Substitutions in a minibinder against 3-methyladenine DNA glycosylase

The target, 3-methyladenine DNA glycosylase from Streptosporangiaceae (possibly a single domain): MAQPLKEMINAASVGVLADGVAAAWAPFPRDRFVSEAAAGLEGLELKDRVRHAARALDAALALPFPRAAEVLRDAAARTRLDMWSGWPATEYVGLRGLGHLDEAMATLAALTPYATGEFAVRPYLDRHRDDALKIMYGWAESDDEHVRRLASEGSRPRLPWGRGCAG

The starting binder, 69 residues long: MIKEAKESLKEEFGKDIIESLSDEFILGMPDDLKEAIEALRELYKEKGINVSYGDIFIIVSYFRKVLNQ

Predicted structure:
Amino acid sequence: MAQPLKEMINAASVGVLADGVAAAWAPFPRDRFVSEAAAGLEGLELKDRVRHAARALDAALALPFPRAAEVLRDAAARTRLDMWSGWPATEYVGLRGLGHLDEAMATLAALTPYATGEFAVRPYLDRHRDDALKIMYGWAESDDEHVRRLASEGSRPRLPWGRGCAG
Amino acid sequence: MIKEAKESLKEEFGKDIIESLSDEFILGMPDDLKEAIEALRELYKEKGINVSYGDIFIIVSYFRKVLNQ
């Protein structure tokens, strides 16, 4: 019996992220974060669950973005994240990093081996197009294939057609 | 198992993307995440199906999670 796709965002996956963040930054209110991120998930579709978890992470960190970004990079080094535990972190970067282009992009590059940053780079291309593209060009020479793929796939224009079915 | 997983993915990505995947391909995906993503990307390329890297990442990650648990 396979769990539905949207249920991959749950207390267990959020808990993996929470453990990494708590290890990287001792004051992190781990249990409060997990409780709030997992609360109210019924009725939310996949991407809304991710955004909900990212907002809970923002509230729990309560840090200026540059510091939060350092914590998230350190958490990724300490904990084996996967797509489901890492995606709320990449979503958080998209949510809070717009005023901090260099720090935000460095953090997405650190997370993308575990969870795609493709969705999170879009606001930066909208707001800081030339500067974001310059950074992403540098990523094309990264030793990490996922970083190279984020550079090429994340910069491609997306045509406005149906979700998941847009070619 | 595989059928239920495919039904859940169809709700997000649509019938055409997911029904192109044979059970043999799904069960034979490499254990390594990077290799699995590339295998699926090549399959969709061969079939002429346009799927974003982010969507491929989600599809692979989902199968890995539900079929290994």

All structures and binding effects described here were computed, not observed. Binder helix 5 lay across a hydrophobic surface that included target Leu5, Met8, Met83, Trp84, Trp87 and Phe119. Helix 1 met the target's N-terminus, and helix 4 faced target Glu145 and Arg149. Each variant was made from the best design so far, the template, and compared with it.

The binder was first altered by S8E+M29F+N50D+S61E, and its predicted grip loosened greatly. Glu8 kept the hydrogen bond to the backbone of target Leu5, Asp50 gained a salt bridge to target Arg156, and position 29 stayed off the interface. Glu61 replaced a small serine against target Met83 and Trp84. Pressing a carboxylate onto these nonpolar side chains is a plausible cost, though it was not tested alone.

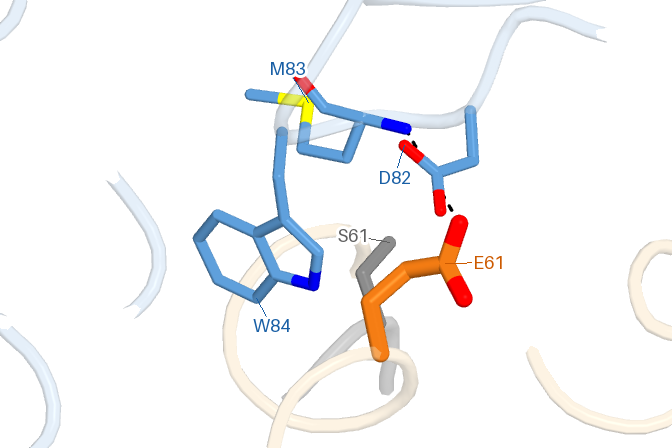
S61E beside target Asp82, Met83 and Trp84, with the old side chain gray, the new one orange and target residues blue. Throughout, dashed lines are the polar contacts of just the one model drawn; only those that persist from model to model count as bonds in the text.

With E12Y+F57K, the binder was predicted to bind about as tightly, so the template stayed. Tyr12 kept the glutamate's contacts with target Leu5 and Leu46 and reached Lys47. Lys57 gave up the phenylalanine's packing on target Met83, Tyr114 and Ala115, but bonded to the Thr112 backbone and paired with Glu118. Polar gains may have balanced the lost packing.

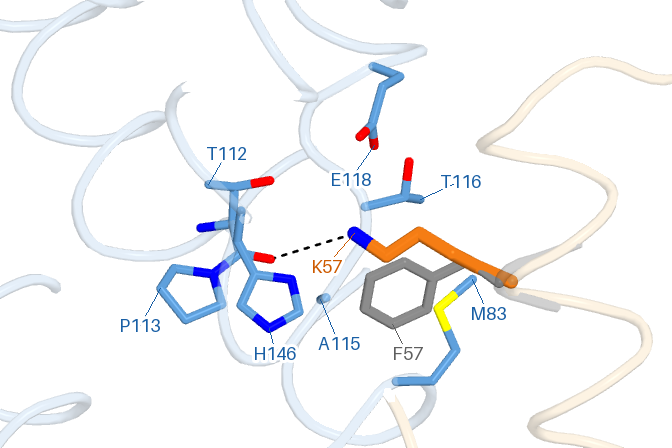
F57K with target Met83, Thr112, Ala115, Thr116 and Glu118.

When A5H+F13W+N50D+K65N was applied, predicted binding fell sharply, and the binder could not be placed reliably. Lys65 had rested on target Met8 and Trp84, which a short asparagine would struggle to reach. Binder Ala5 and Phe13 had only grazed the target, so their larger replacements might instead have disturbed helix 1.

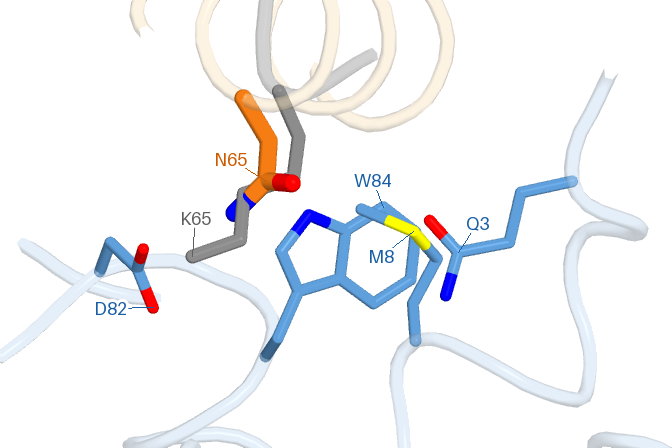
K65N with target Gln3, Met8, Asp82 and Trp84.

Benchmarked against the template, L9K+K34I ranked far lower for predicted binding and gave no dependable complex. Leu9 had packed on target Leu5, and Lys34 had formed a salt bridge with target Glu145. The pair put a charge at a hydrophobic contact and a hydrocarbon at a charged one, and either mismatch could have been responsible.

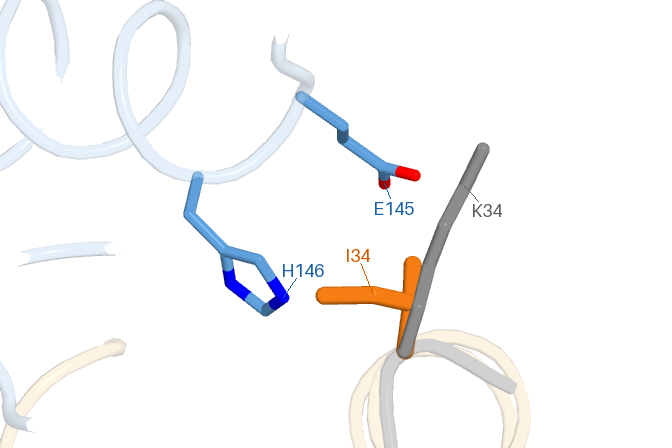
K34I laid onto the template's pose, near target Glu145 and His146.

E12A+S52A+Y53A+Y62F came next, and computed binding deteriorated severely, leaving the pose uncertain. The alanines removed Glu12 from target Leu5 and Leu46, and Tyr53 from target His146, Arg149 and Glu153, while Ser52 had been peripheral. Phe62 kept a ring suited to target Pro4, Leu5, Met8 and Trp84, but lacked the hydroxyl for bonding to the Gln3 backbone. The losses could not be separated.

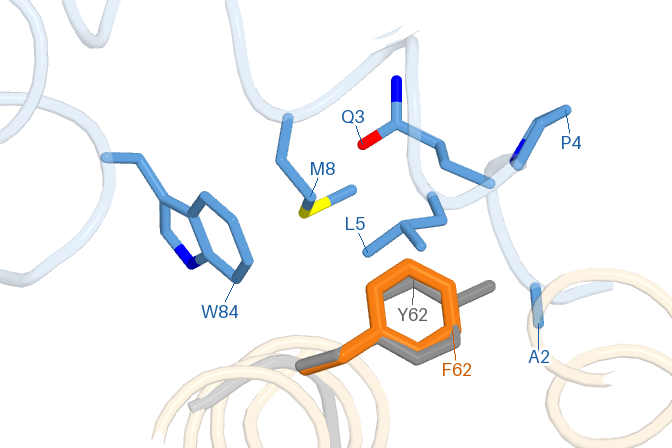
Y62F laid onto the template's pose, among target Gln3, Pro4, Leu5, Met8 and Trp84.

After E4W+Y62M, the complex was expected to form much less readily, and no convincing arrangement emerged. Glu4 had packed on target Met1 and bonded to the Ala2 backbone. Methionine at binder position 62 remained hydrophobic but offered neither ring nor hydroxyl. Both substitutions probably weakened the hold on the target's N-terminus.

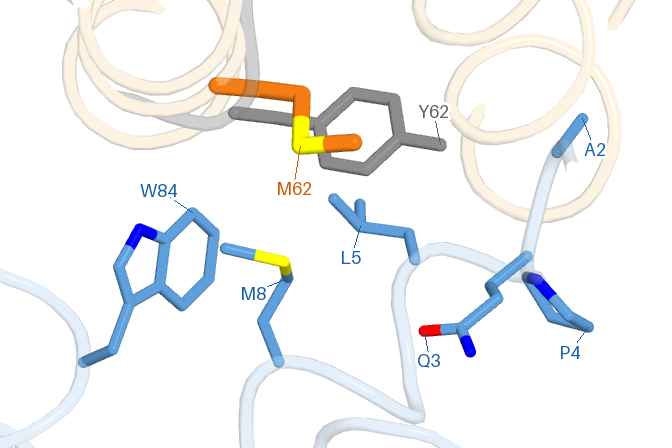
Y62M among target Gln3, Pro4, Leu5, Met8 and Trp84.

The binder was then altered by E11D+D55A, which left its predicted grip much as it was, and the template was kept. Position 11 made no lasting contact either way. Asp55 had brushed target Phe119, whereas Ala55 packed on target Trp161. Binder Glu12 and Phe13 also reached that tryptophan, and Ile17 met target Gly162, but these additions brought no evident advantage.

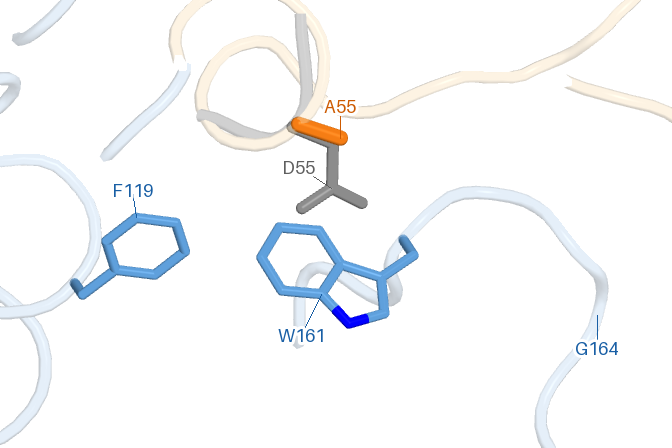
D55A with target Phe119, Trp161 and Gly164.

With S8P+E12P+K34L+V66A, the modelled binder bound far less tightly and had no well-defined position. Prolines lack the amide hydrogen a helix needs, so they probably distorted helix 1 where Ser8 and Glu12 had met target Leu5. Leu34 also forfeited the salt bridge to target Glu145, and Ala66 shortened a side chain that had packed on target Met8.

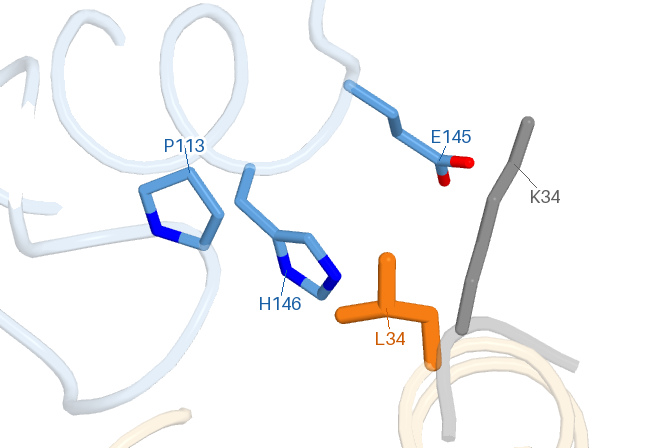
K34L laid onto the template's pose, near target Pro113, Glu145 and His146.

Applying S8Y+R41Y+S52Q+Y62S sent predicted binding steeply down, with no trustworthy pose. Tyr41 removed a positive charge close to target Arg149, in principle a relief. However, Ser62 was too small to cover target Leu5, Met8 and Trp84, and Tyr8 added bulk where a serine had bonded to the Leu5 backbone. These seem likelier causes than the marginal position 52.

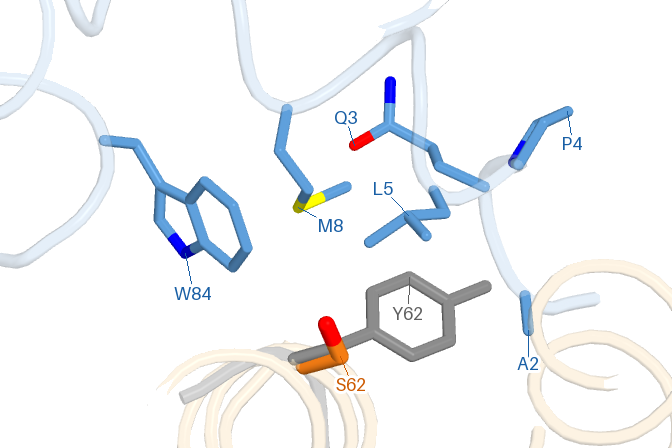
Y62S laid onto the template's pose, among target Gln3, Pro4, Leu5, Met8 and Trp84.

Against the template, F13Y+Y62I ranked much lower for computed binding, and its placement was unresolved. Tyr13 only added a hydroxyl to a ring that had scarcely met target Leu5, although it could have affected the binder's own packing. Suspicion fell more on Ile62, whose short, branched side chain could neither bond to target Gln3 nor present a flat face to Trp84.

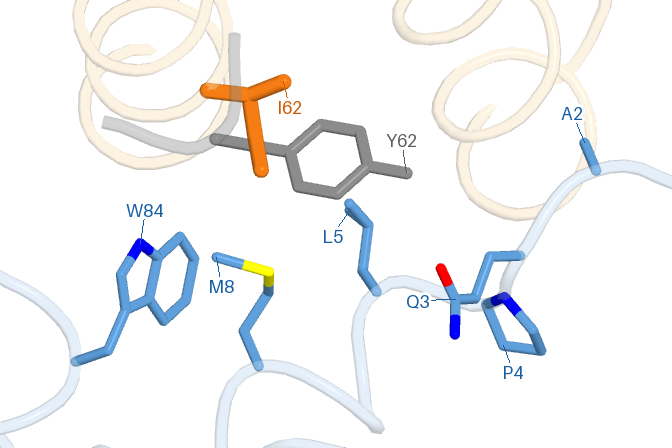
Y62I among target Gln3, Pro4, Leu5, Met8 and Trp84.

For S8N+E12Y+K34S+F57R, predicted binding improved, and this variant became the template. Asn8 traded the serine's bond to target Leu5 for bonds to the Ala2 and Gln3 backbone, and packed on Pro4. Tyr12 again reached target Lys47. Ser34 exchanged the salt bridge with target Glu145 for a hydrogen bond to His146, so that bridge was evidently dispensable. Arg57 bonded to the backbone and side chain of target Thr112 while packing on Ala115 and Thr116. Its long stem and hydrogen-bonding tip seemed to suit this partly polar surface, but the credit belongs to the set.

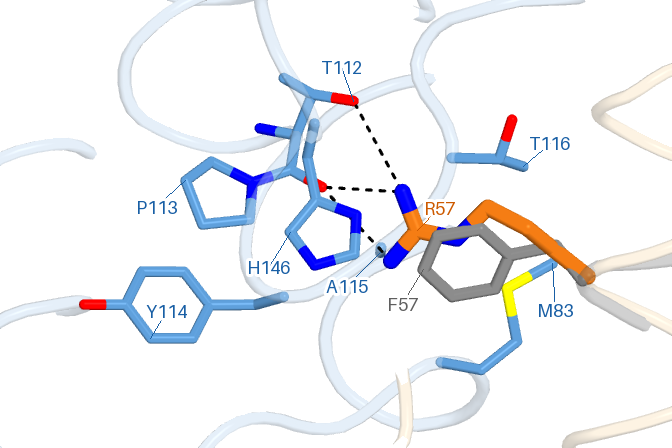
F57R with target Met83, Thr112, Tyr114, Ala115 and Thr116.

Once the new template underwent Y53K+Y62L, its complex was predicted to form far less readily and could not be modelled with confidence. Tyr53 had bonded to target His146 and lain on Arg149, which might repel a lysine. Leu62 surrendered the aromatic contact with target Trp84 and the bond to Gln3. Contacts at both ends of helix 5 were thus at risk.

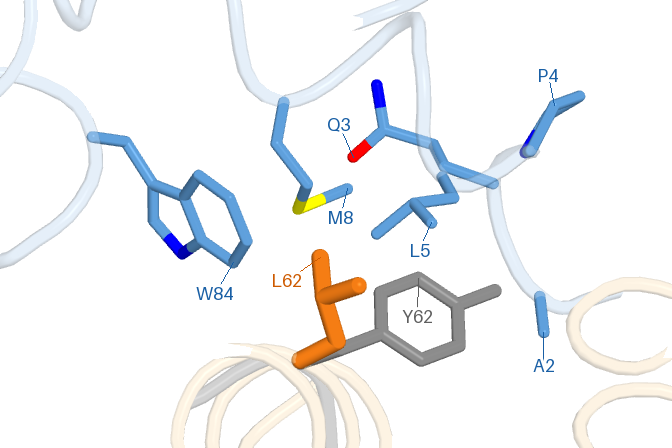
Y62L laid onto the template's pose, among target Gln3, Pro4, Leu5, Met8 and Trp84.

The template was altered by R57K+I58Y, and its computed grip loosened drastically, with no reliable docking. Ile58 had nestled among target Leu5, Leu46, Trp87 and Phe119, where tyrosine may have been too large or polar. Lys57 could donate fewer hydrogen bonds than arginine around target Thr112, but had been tolerated in E12Y+F57K, making position 58 the stronger suspect.

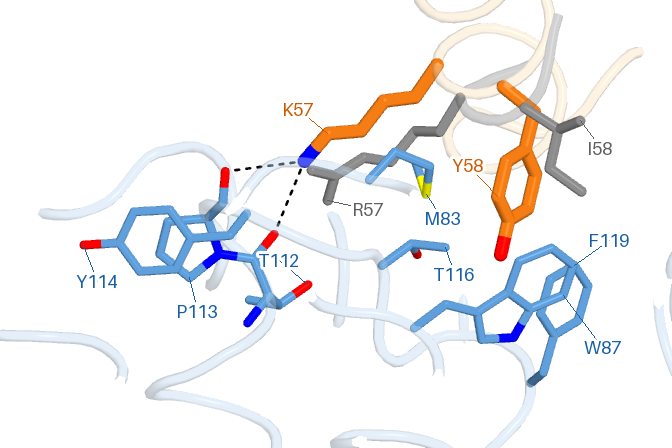
R57K+I58Y with target Met83, Trp87, Thr112, Thr116 and Phe119.

With N50D+V51L, the binder was predicted to bind more tightly, and both substitutions entered the template. Asn50 had skimmed target Leu159 and Trp161, whereas Asp50 formed a salt bridge with Arg156, which Leu51 just reached. On helix 4, Leu33 now packed on target His146, Ser34 shifted its bonding from His146 to Arg149, and Arg41 no longer crowded that arginine. The salt bridge was a plausible contributor, and the earlier losses involving N50D probably arose from its companions.

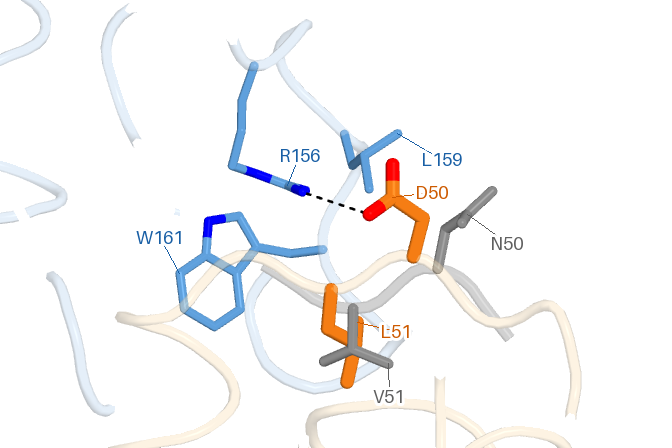
N50D+V51L with target Arg156, Leu159 and Trp161.

When S34D+E38R was applied, predicted binding went down. Ser34 had bonded to target Glu145 and Arg149, but Asp34 lost those bonds and brought a like charge close to the glutamate. Glu38 had paired with target Arg149, whereas Arg38 made no persistent contact. Binder Leu33 and Ile37 also lost their packing. New bonds from binder Ser52 and Tyr53 apparently did not offset the poorer charge match.

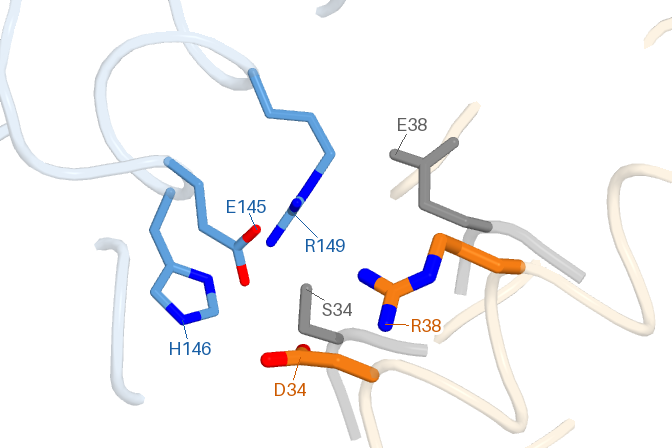
S34D+E38R with target Glu145, His146 and Arg149.

Benchmarked against the template, R57L+Y62W ranked far lower for predicted binding, and the pose shifted. Leu57 still packed on target Met83 and Thr116 but could not reproduce the arginine's bonds to the backbone of Thr112, Pro113 and Tyr114. Trp62 stayed on target Leu5 and Met8, yet lost Trp84 and the bond to Gln3. Binder Asn8 also released target Ala2. Hydrophobic contact seemed a poor replacement for these directed bonds.

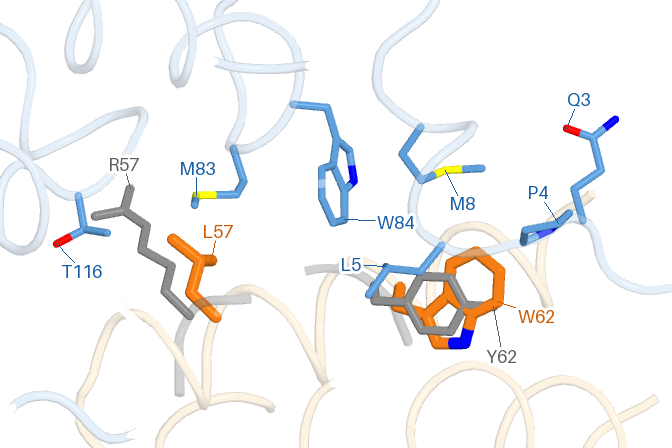
R57L+Y62W with target Gln3, Leu5, Met8, Met83, Trp84 and Thr116.

For I37L+S52G, computed binding improved, and the variant replaced the template. Leu37 packed on target Arg149 as isoleucine had, while Gly52 kept only a faint contact with target Arg156. Binder Ser34 lost its backbone bond to Arg149, and Glu38 its packing there. The contacts did not explain the gain. Leucine's preference for helices or glycine's freedom in the loop may have helped.

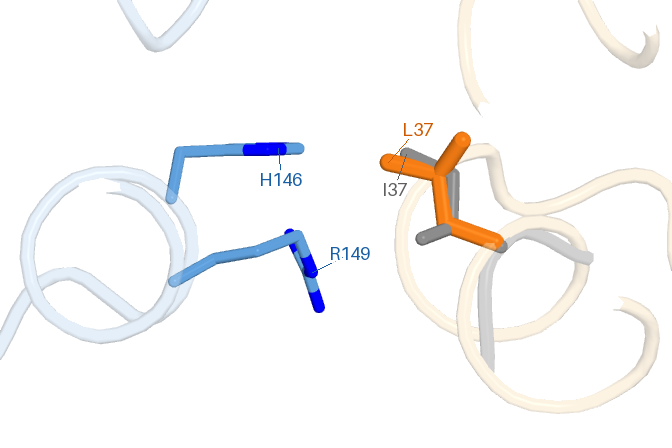
I37L with target His146 and Arg149.

After E4F+L9I+D50W+G54Y, the complex was expected to form much less readily. Phe4 lost the glutamate's hold on target Met1 and Ala2, Ile9 drew back from target Leu5, and Trp50 gave up the salt bridge to target Arg156. Tyr54 gained packing on target Trp87, Thr116 and Phe119, and binder Arg41 paired with target Glu153. However, binder Arg57 lost its bonds to target Pro113 and Tyr114, perhaps displaced by the new ring.

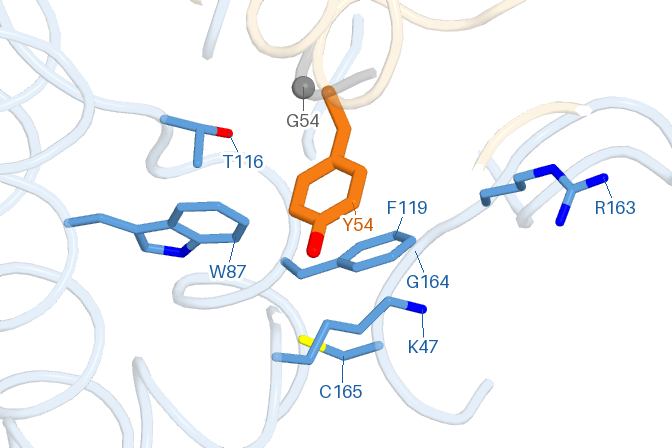
G54Y with target Lys47, Trp87, Thr116 and Phe119.

The best design therefore carried S8N+E12Y+K34S+I37L+N50D+V51L+S52G+F57R. It ranked far above the start for predicted binding, with a confidently modelled interface.

Its sequence: MIKEAKENLKEYFGKDIIESLSDEFILGMPDDLSEALEALRELYKEKGIDLGYGDIRIIVSYFRKVLNQ

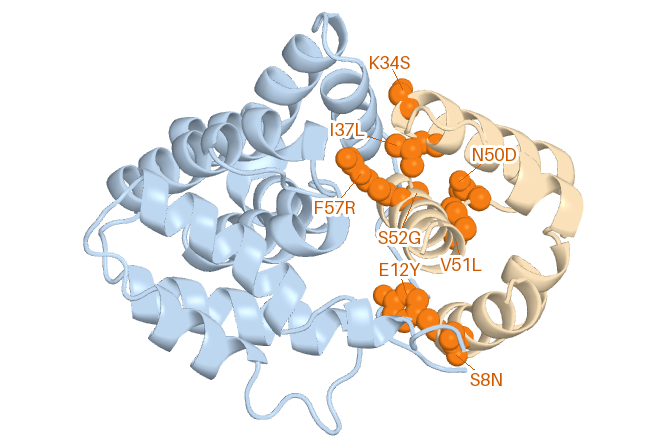
The final complex, with the target pale blue, the binder pale orange and side chains that differ from the start as orange spheres.

For this target, the predictions favored a hydrophobic center on helix 5 with hydrogen bonds at its edges, although no substitution was tested alone. Binder Ile58 fitted among target Leu5, Leu46, Trp87 and Phe119, a small Ser61 lay on Met83 and Trp84, and the long Lys65 covered Met8 and Trp84. Binder Tyr62 supplied both a ring and a bond to target Gln3, and every variant replacing it fared far worse. Position 57 did best with arginine, bonding to the target backbone from Thr112 to Tyr114.

On helix 1, the models favored polar Glu4 and Asn8 along the target's N-terminal backbone, with Leu9 and Tyr12 against target Leu5. Around target Arg149 they favored a small, neutral Ser34, an acidic Glu38 and packing from Leu37 and Tyr53, with binder Asp50 facing target Arg156. They argued against prolines in helix 1, charge at binder positions 9 and 61, large rings at 54 and 58, and like charges opposite target Glu145 or Arg149.